# Designing a nanobody against ribosomal protein bL9

Our target was large ribosomal subunit protein bL9 from Actinomycetota: MQVILKQDVEKIGSRGEIVDVSRGYVRNFLVPRGLAEVATAAKMEEARREIQEAEERDRRMAERAGEVAATLNKSVITIEARTGEDERIFGSITPANIAQAIERARGIRLDRRRVKLDEPIRTLGTHQVPVQVHGEIEASVKVIVVPKL

The starting nanobody, numbered sequentially along the chain: QVQLQESGGGLVQAGGSLRLSCAASERTRRYKVMGWFRQGPGKEREFAAAIFWRVRFTYYADSVKGRFTISRDNDKNTVYLQMNSLKPDDTAVYYCAAFNVGPGKTLDGKGVDGYWGQGTQVTVSS

Modelled complex:
Amino acid sequence: MQVILKQDVEKIGSRGEIVDVSRGYVRNFLVPRGLAEVATAAKMEEARREIQEAEERDRRMAERAGEVAATLNKSVITIEARTGEDERIFGSITPANIAQAIERARGIRLDRRRVKLDEPIRTLGTHQVPVQVHGEIEASVKVIVVPKL
Amino acid sequence: QVQLQESGGGLVQAGGSLRLSCAASERTRRYKVMGWFRQGPGKEREFAAAIFWRVRFTYYADSVKGRFTISRDNDKNTVYLQMNSLKPDDTAVYYCAAFNVGPGKTLDGKGVDGYWGQGTQVTVSS
């Protein structure tokens, strides 16, 4: 009997997997505890289609990630900041600021968590900023912090 | 419209020096920065150096840092690029530009929006 797991079940499978188990196990253990639901033909086809759609999405993202990384690697992004003395800035430049600047300059939407800054930028000038584009694909964007005014 | 006129290009031996000038017909408040870009044989145009006309701030591409110095004369609406310790790889057409920086702006080649000069050839021989 095939069932869809509603949560992780030790030695059986992970949440969302379709598994083949005995009818007694389903009736007496899995379903009563809300751990699984019976996989109808319609549910199995829906699950298969969802898996295929997710795999296709990930393939497209991986292909695009290479192009995005190439674009970011050659990019020189500028960010304005108000300055004090000695080329220090008032405030700081954060991963969110850099992600926004990249989107404005290149139309590439990045979650700020993919911008890997050890510390916020507090000085004018050139900074190399690592970016994790997708999976193991990384890039390095040159960010130049310039005076505002 | 701002007109930019470069001068000072030419042929020089490796290790030599050359000074480029760029005269602007006027300074416009729409563009905060003047600078130099270059395009070598078979390469894309790349940023070299920039200077703000209202504040004392300059910045340089890594490939020219320490060898090139950008400066300005506000009375003459002119910027200069002093190029020392020239290498054959510095051979390029050098373009003067007046442009902006900040959110949505880049310095990587063709994406720079602003006023451009006609270019001046610099050739560095071995």

Every structure and ranking here came from prediction, and no affinity was measured.

## Round 1: Lys32Gly + Leu107Thr

We began with Lys32 in CDR1, which formed a salt bridge with target Glu80, and Leu107 in CDR3, which lay against target Val76 and Thr78. The variant ranked far lower than the start and had no reliable predicted placement. Losing either the charge pair or the hydrophobic cover could have been responsible.

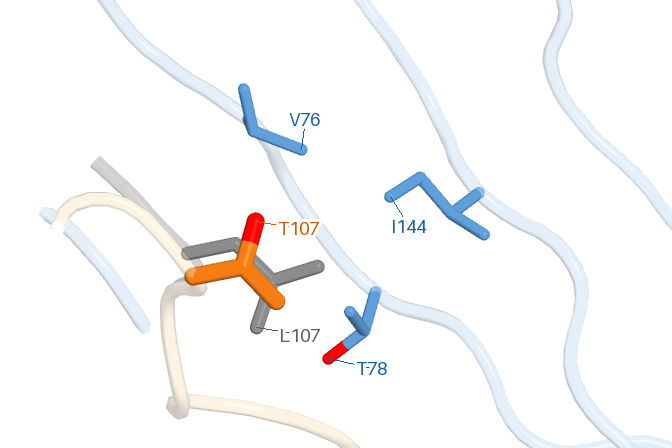
Leu107Thr near target Val76, Thr78 and Ile144, with the old side chain gray, the new one orange and target residues blue. Dashes in these pictures mark polar contacts in a single prediction; the discussion ignores those that don't recur across predictions.

## Round 2: Phe57Val + Gly104Phe

Phe57 in CDR2 covered target Leu124, Val146 and Pro147, while Gly104 in CDR3 grazed target Arg104 and Ala105. This pair also ranked far lower, leaving the binding mode uncertain. Valine may have covered too little, or phenylalanine may have crowded the loop.

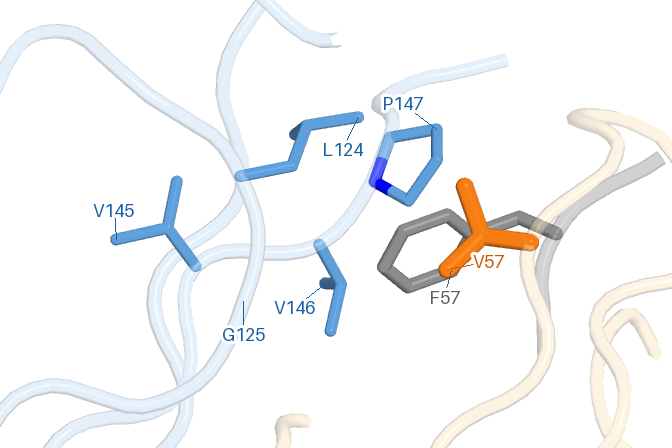
Phe57Val, overlaid on the earlier pose, near target Leu124, Val146 and Pro147.

## Round 3: Thr106Asp

In CDR3, Thr106 rested on target Val76. With aspartate there, the design ranked lower. Asp106 added contact with target Ile77 and a salt bridge to Arg106, but binder Asp108 lost its hydrogen bond to the Val76 backbone. Perhaps that trade was unfavorable in this version of the loop.

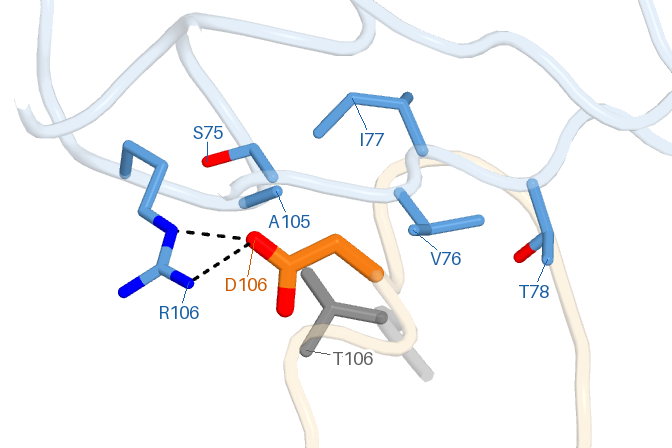
Thr106Asp near target Val76, Ile77 and Arg106.

## Round 4: Gly102Thr + Pro103Lys

Also in CDR3, the Gly102 backbone hydrogen-bonded to target Thr78, and Pro103 leaned on target Arg104. The double mutant ranked far lower and could not be placed with confidence. Branched threonine may have strained the loop, or the arginine may have repelled lysine.

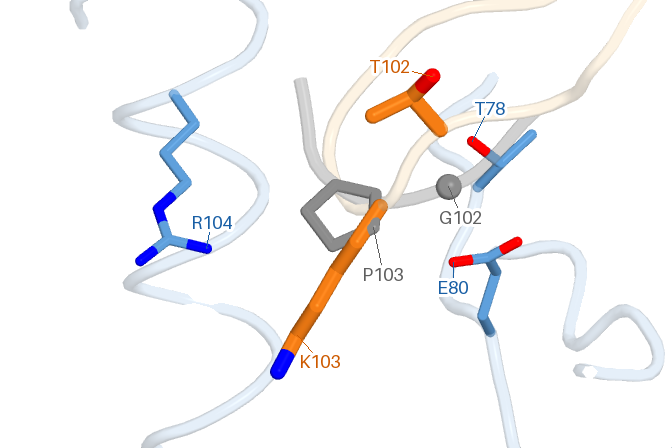
Gly102Thr + Pro103Lys near target Thr78, Glu80 and Arg104.

## Round 5: Gly102Ser + Pro103Ser

Now take the same two residues, beside target Thr78 and Arg104, and make both serine. This ranked higher and became the best design so far. Ser102 kept the backbone bond, Ser103 hydrogen-bonded to the target's Glu80 backbone, and binder Gly104 gained backbone bonds with Thr78 and Ala105. Together, the small polar residues probably let the loop settle against the target.

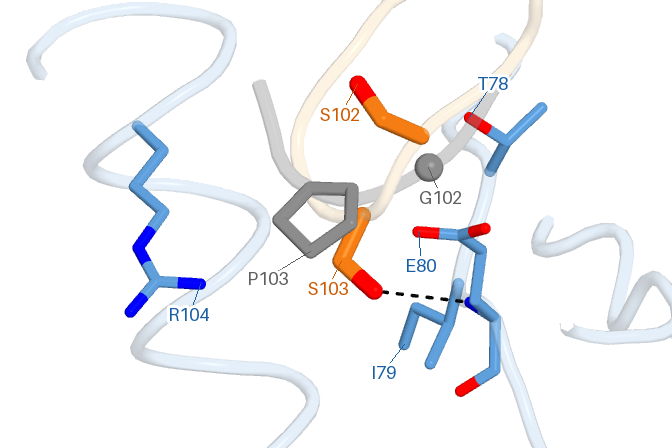
Gly102Ser + Pro103Ser near target Thr78, Glu80 and Arg104.

## Round 6: Phe57Tyr + Asp108Gly

In the double-serine design, Phe57 covered target Leu124, Gly125, Val146 and Pro147, and Asp108 in CDR3 paired with target Arg106. Changing both ranked far lower, with no dependable model of the complex. An added hydroxyl on a nonpolar patch or the missing carboxylate might explain it.

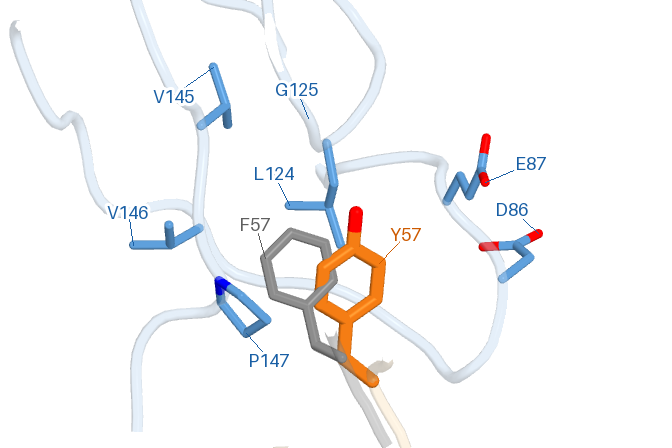
Phe57Tyr near target Leu124, Val146 and Pro147.

## Round 7: Phe57Lys

What about changing only Phe57, the ring on that same patch? Lysine ranked lower. It touched only target Pro147, and binder Phe52 lost contact with Val146. A flexible, charged chain was probably a poor cover for this hydrophobic surface.

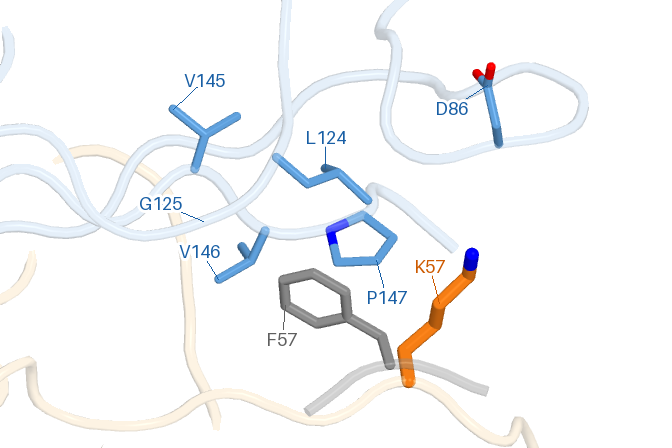
Phe57Lys near target Leu124, Val146 and Pro147.

## Round 8: Lys105Thr

Lys105 in CDR3 held target Thr78 through backbone hydrogen bonds. Threonine ranked higher, and we carried it forward. Those bonds persisted, while binder Ser103 gained a backbone bond to target Arg104 and Gly104 lost its bond with Ala105. Threonine favors extended backbones, so it may have steadied the pairing with the target strand.

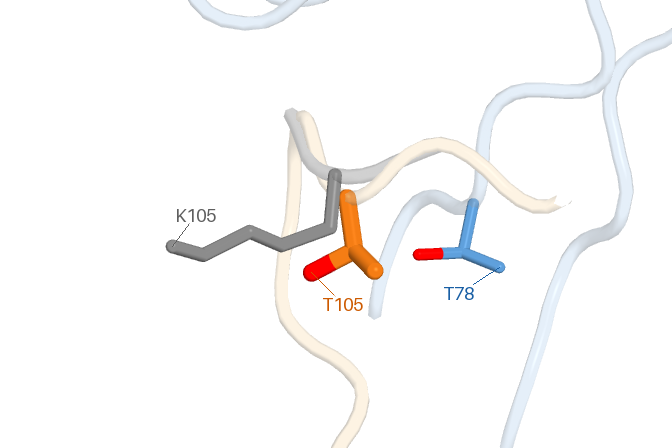
Lys105Thr beside target Thr78.

## Round 9: Asp108Asn

Asp108 still formed its salt bridge with target Arg106. The neutral amide ranked lower than the best design so far. Asn108 only brushed the target, and binder Ser103 lost its bond to Arg104. The charge pair was probably useful here, and nothing replaced it.

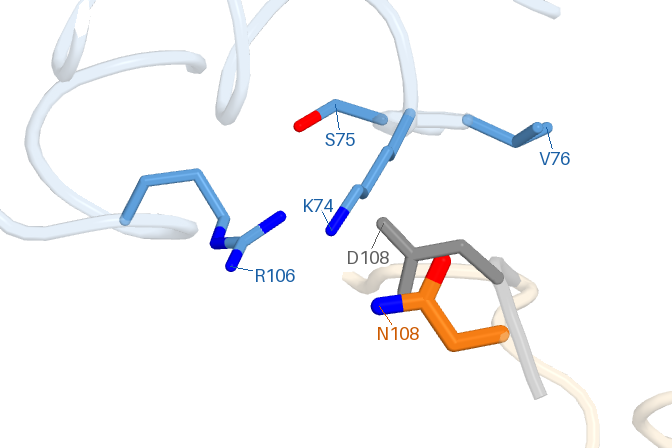
Asp108Asn near target Lys74, Val76 and Arg106.

## Round 10: Thr106Asp + Lys110Pro

By now Thr106 touched target Ala105, while Lys110, further along CDR3, had no lasting contact. The combination ranked higher and became the best design so far. Asp106 hydrogen-bonded to target Ser75 and the Val76 backbone, and took over the Arg106 salt bridge from binder Asp108. Pro110 only skimmed that arginine but may have stiffened the loop.

Remember that Thr106Asp alone had ranked lower in round 3. The proline, the intervening mutations or both could account for the difference.

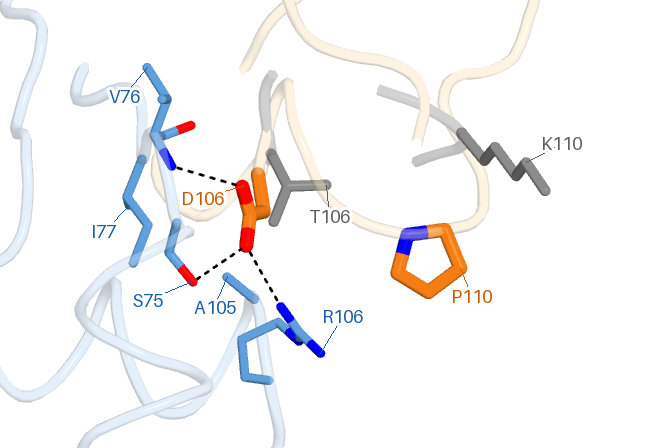
Thr106Asp + Lys110Pro near target Ser75, Val76 and Arg106.

## Round 11: Leu107Tyr

Leu107 shared a backbone bond with target Val76 and nestled against Val76 and Thr78. Tyrosine ranked far lower. It kept the Val76 contacts but lost Thr78, and binder Ser102 lost its bond to Thr78 too. The larger ring probably disturbed the loop's fit along the strand.

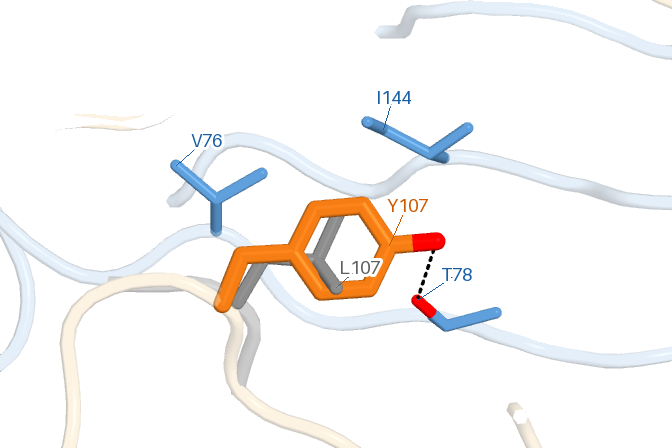
Leu107Tyr near target Val76, Thr78 and Ile144.

## Round 12: Ser103Tyr

Ser103 was hydrogen-bonded to the target's Glu80 backbone. Putting tyrosine here ranked far lower. The ring reached target Ile79, Asn97, Gln100 and Ala101, but the Glu80 bond disappeared. Notice that more contacts did not help, perhaps because serine's short hydroxyl suited the strand edge better.

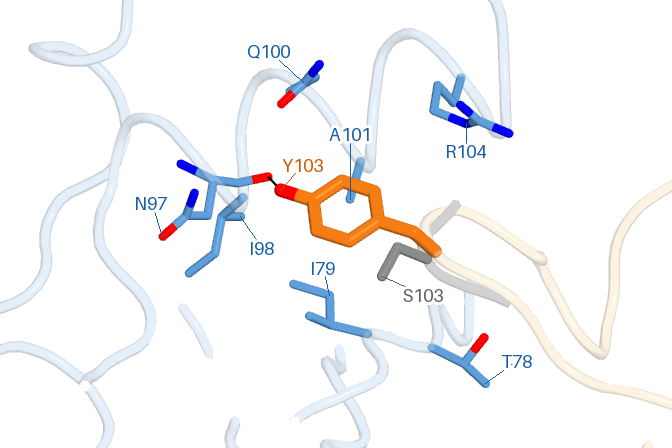
Ser103Tyr near target Ile79, Asn97, Gln100 and Ala101.

## Round 13: Gly104Asp

Binder Gly104 made backbone bonds with target Thr78 and Ala105, linking strand and helix. The aspartate variant ranked far lower. Both bonds vanished, leaving Asp104 resting against target Arg104. This spot probably needed glycine's small size or backbone freedom, which would also fit round 2.

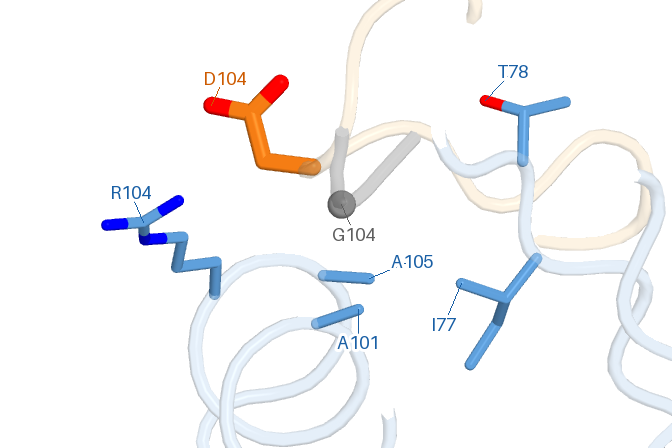
Gly104Asp near target Thr78, Arg104 and Ala105.

## Round 14: Asp108Phe

Since round 10, Asp108 had simply rested on target Val76. Phenylalanine ranked lower. It touched the same valine, while the nanobody's framework Glu44 lost a salt bridge with target Lys74. The ring apparently added bulk without finding a new partner.

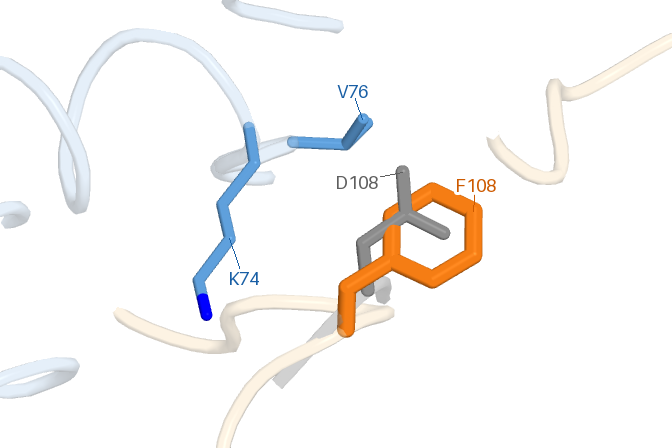
Asp108Phe near target Lys74 and Val76.

## Round 15: Asp108Asn

Here was round 9's mutation again, with Asp108 now against target Val76 and Asp106 holding the arginine. This time it ranked higher, and we kept it. Asn108 hydrogen-bonded to the target's Lys74 backbone. With the charge no longer needed here, an amide able to donate a hydrogen bond was probably more useful.

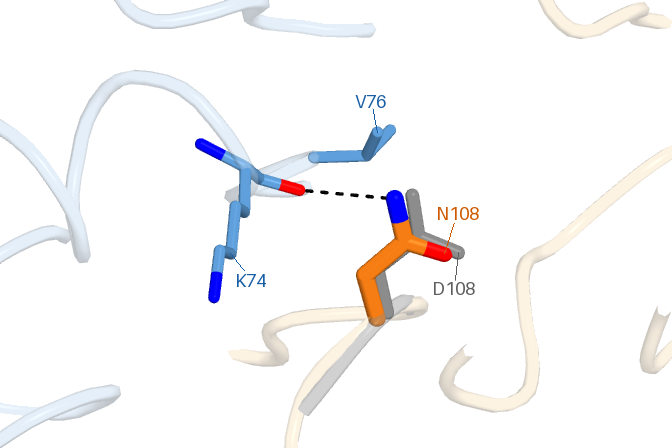
Asp108Asn near target Lys74 and Val76.

## Round 16: Ser103Pro + Asn108Asp

Ser103 bonded to target Glu80 and Arg104, and Asn108 to target Lys74. Restoring both starting residues ranked far lower. Pro103 made only glancing contact, and Asp108 returned to Val76. The drop exceeded the previous round's gain, so proline, which cannot donate a hydrogen bond, probably contributed.

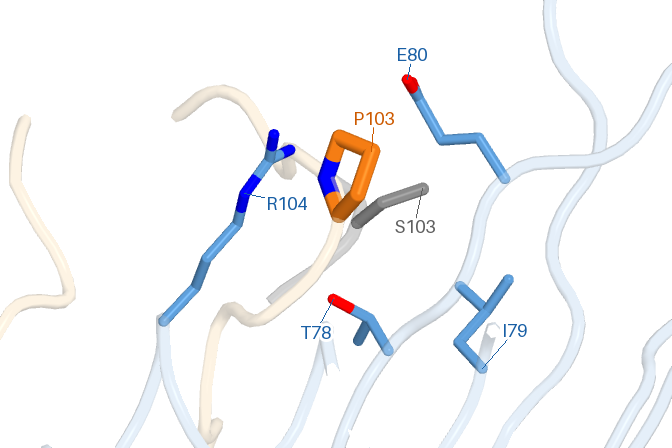
Ser103Pro near target Thr78, Glu80 and Arg104.

## What this target wants

The best design overall came from round 15 and carried Gly102Ser + Pro103Ser + Lys105Thr + Thr106Asp + Asp108Asn + Lys110Pro. It ranked far higher than the start, with a confidently predicted interface.

Its sequence: QVQLQESGGGLVQAGGSLRLSCAASERTRRYKVMGWFRQGPGKEREFAAAIFWRVRFTYYADSVKGRFTISRDNDKNTVYLQMNSLKPDDTAVYYCAAFNVSSGTDLNGPGVDGYWGQGTQVTVSS

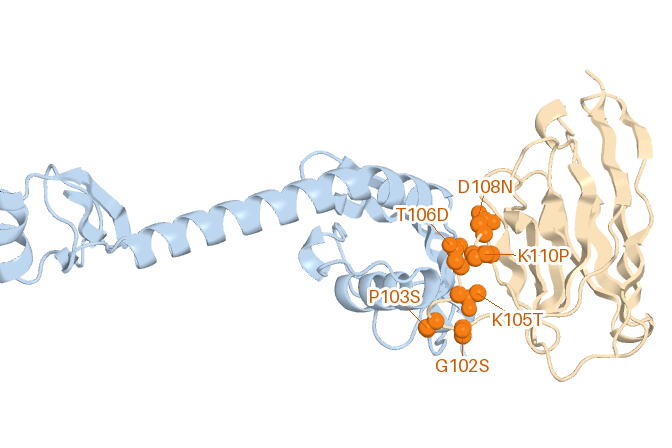
The final complex, with the target pale blue, the nanobody pale orange and the mutated side chains as orange spheres.

So what did the predictions favor? Above all, they favored a CDR3 hydrogen-bonded along the target strand from Val76 to Glu80. That meant small serines at binder positions 102 and 103, glycine at 104, threonine at 105 and leucine at 107. Asp106, introduced together with Pro110, paired with target Arg106, and only in that setting was asparagine preferred at 108.

The predictions also favored keeping Phe57, which joined binder Phe52 and Tyr59 over the hydrophobic patch around target Val146. Binder Lys32 and Glu44 supplied salt bridges to target Glu80 and Lys74, though neither was tested alone.

They disfavored aromatic rings at binder positions 103, 107 and 108, aspartate at 104, lysine at 57, and leaving target Arg106 without an acidic partner.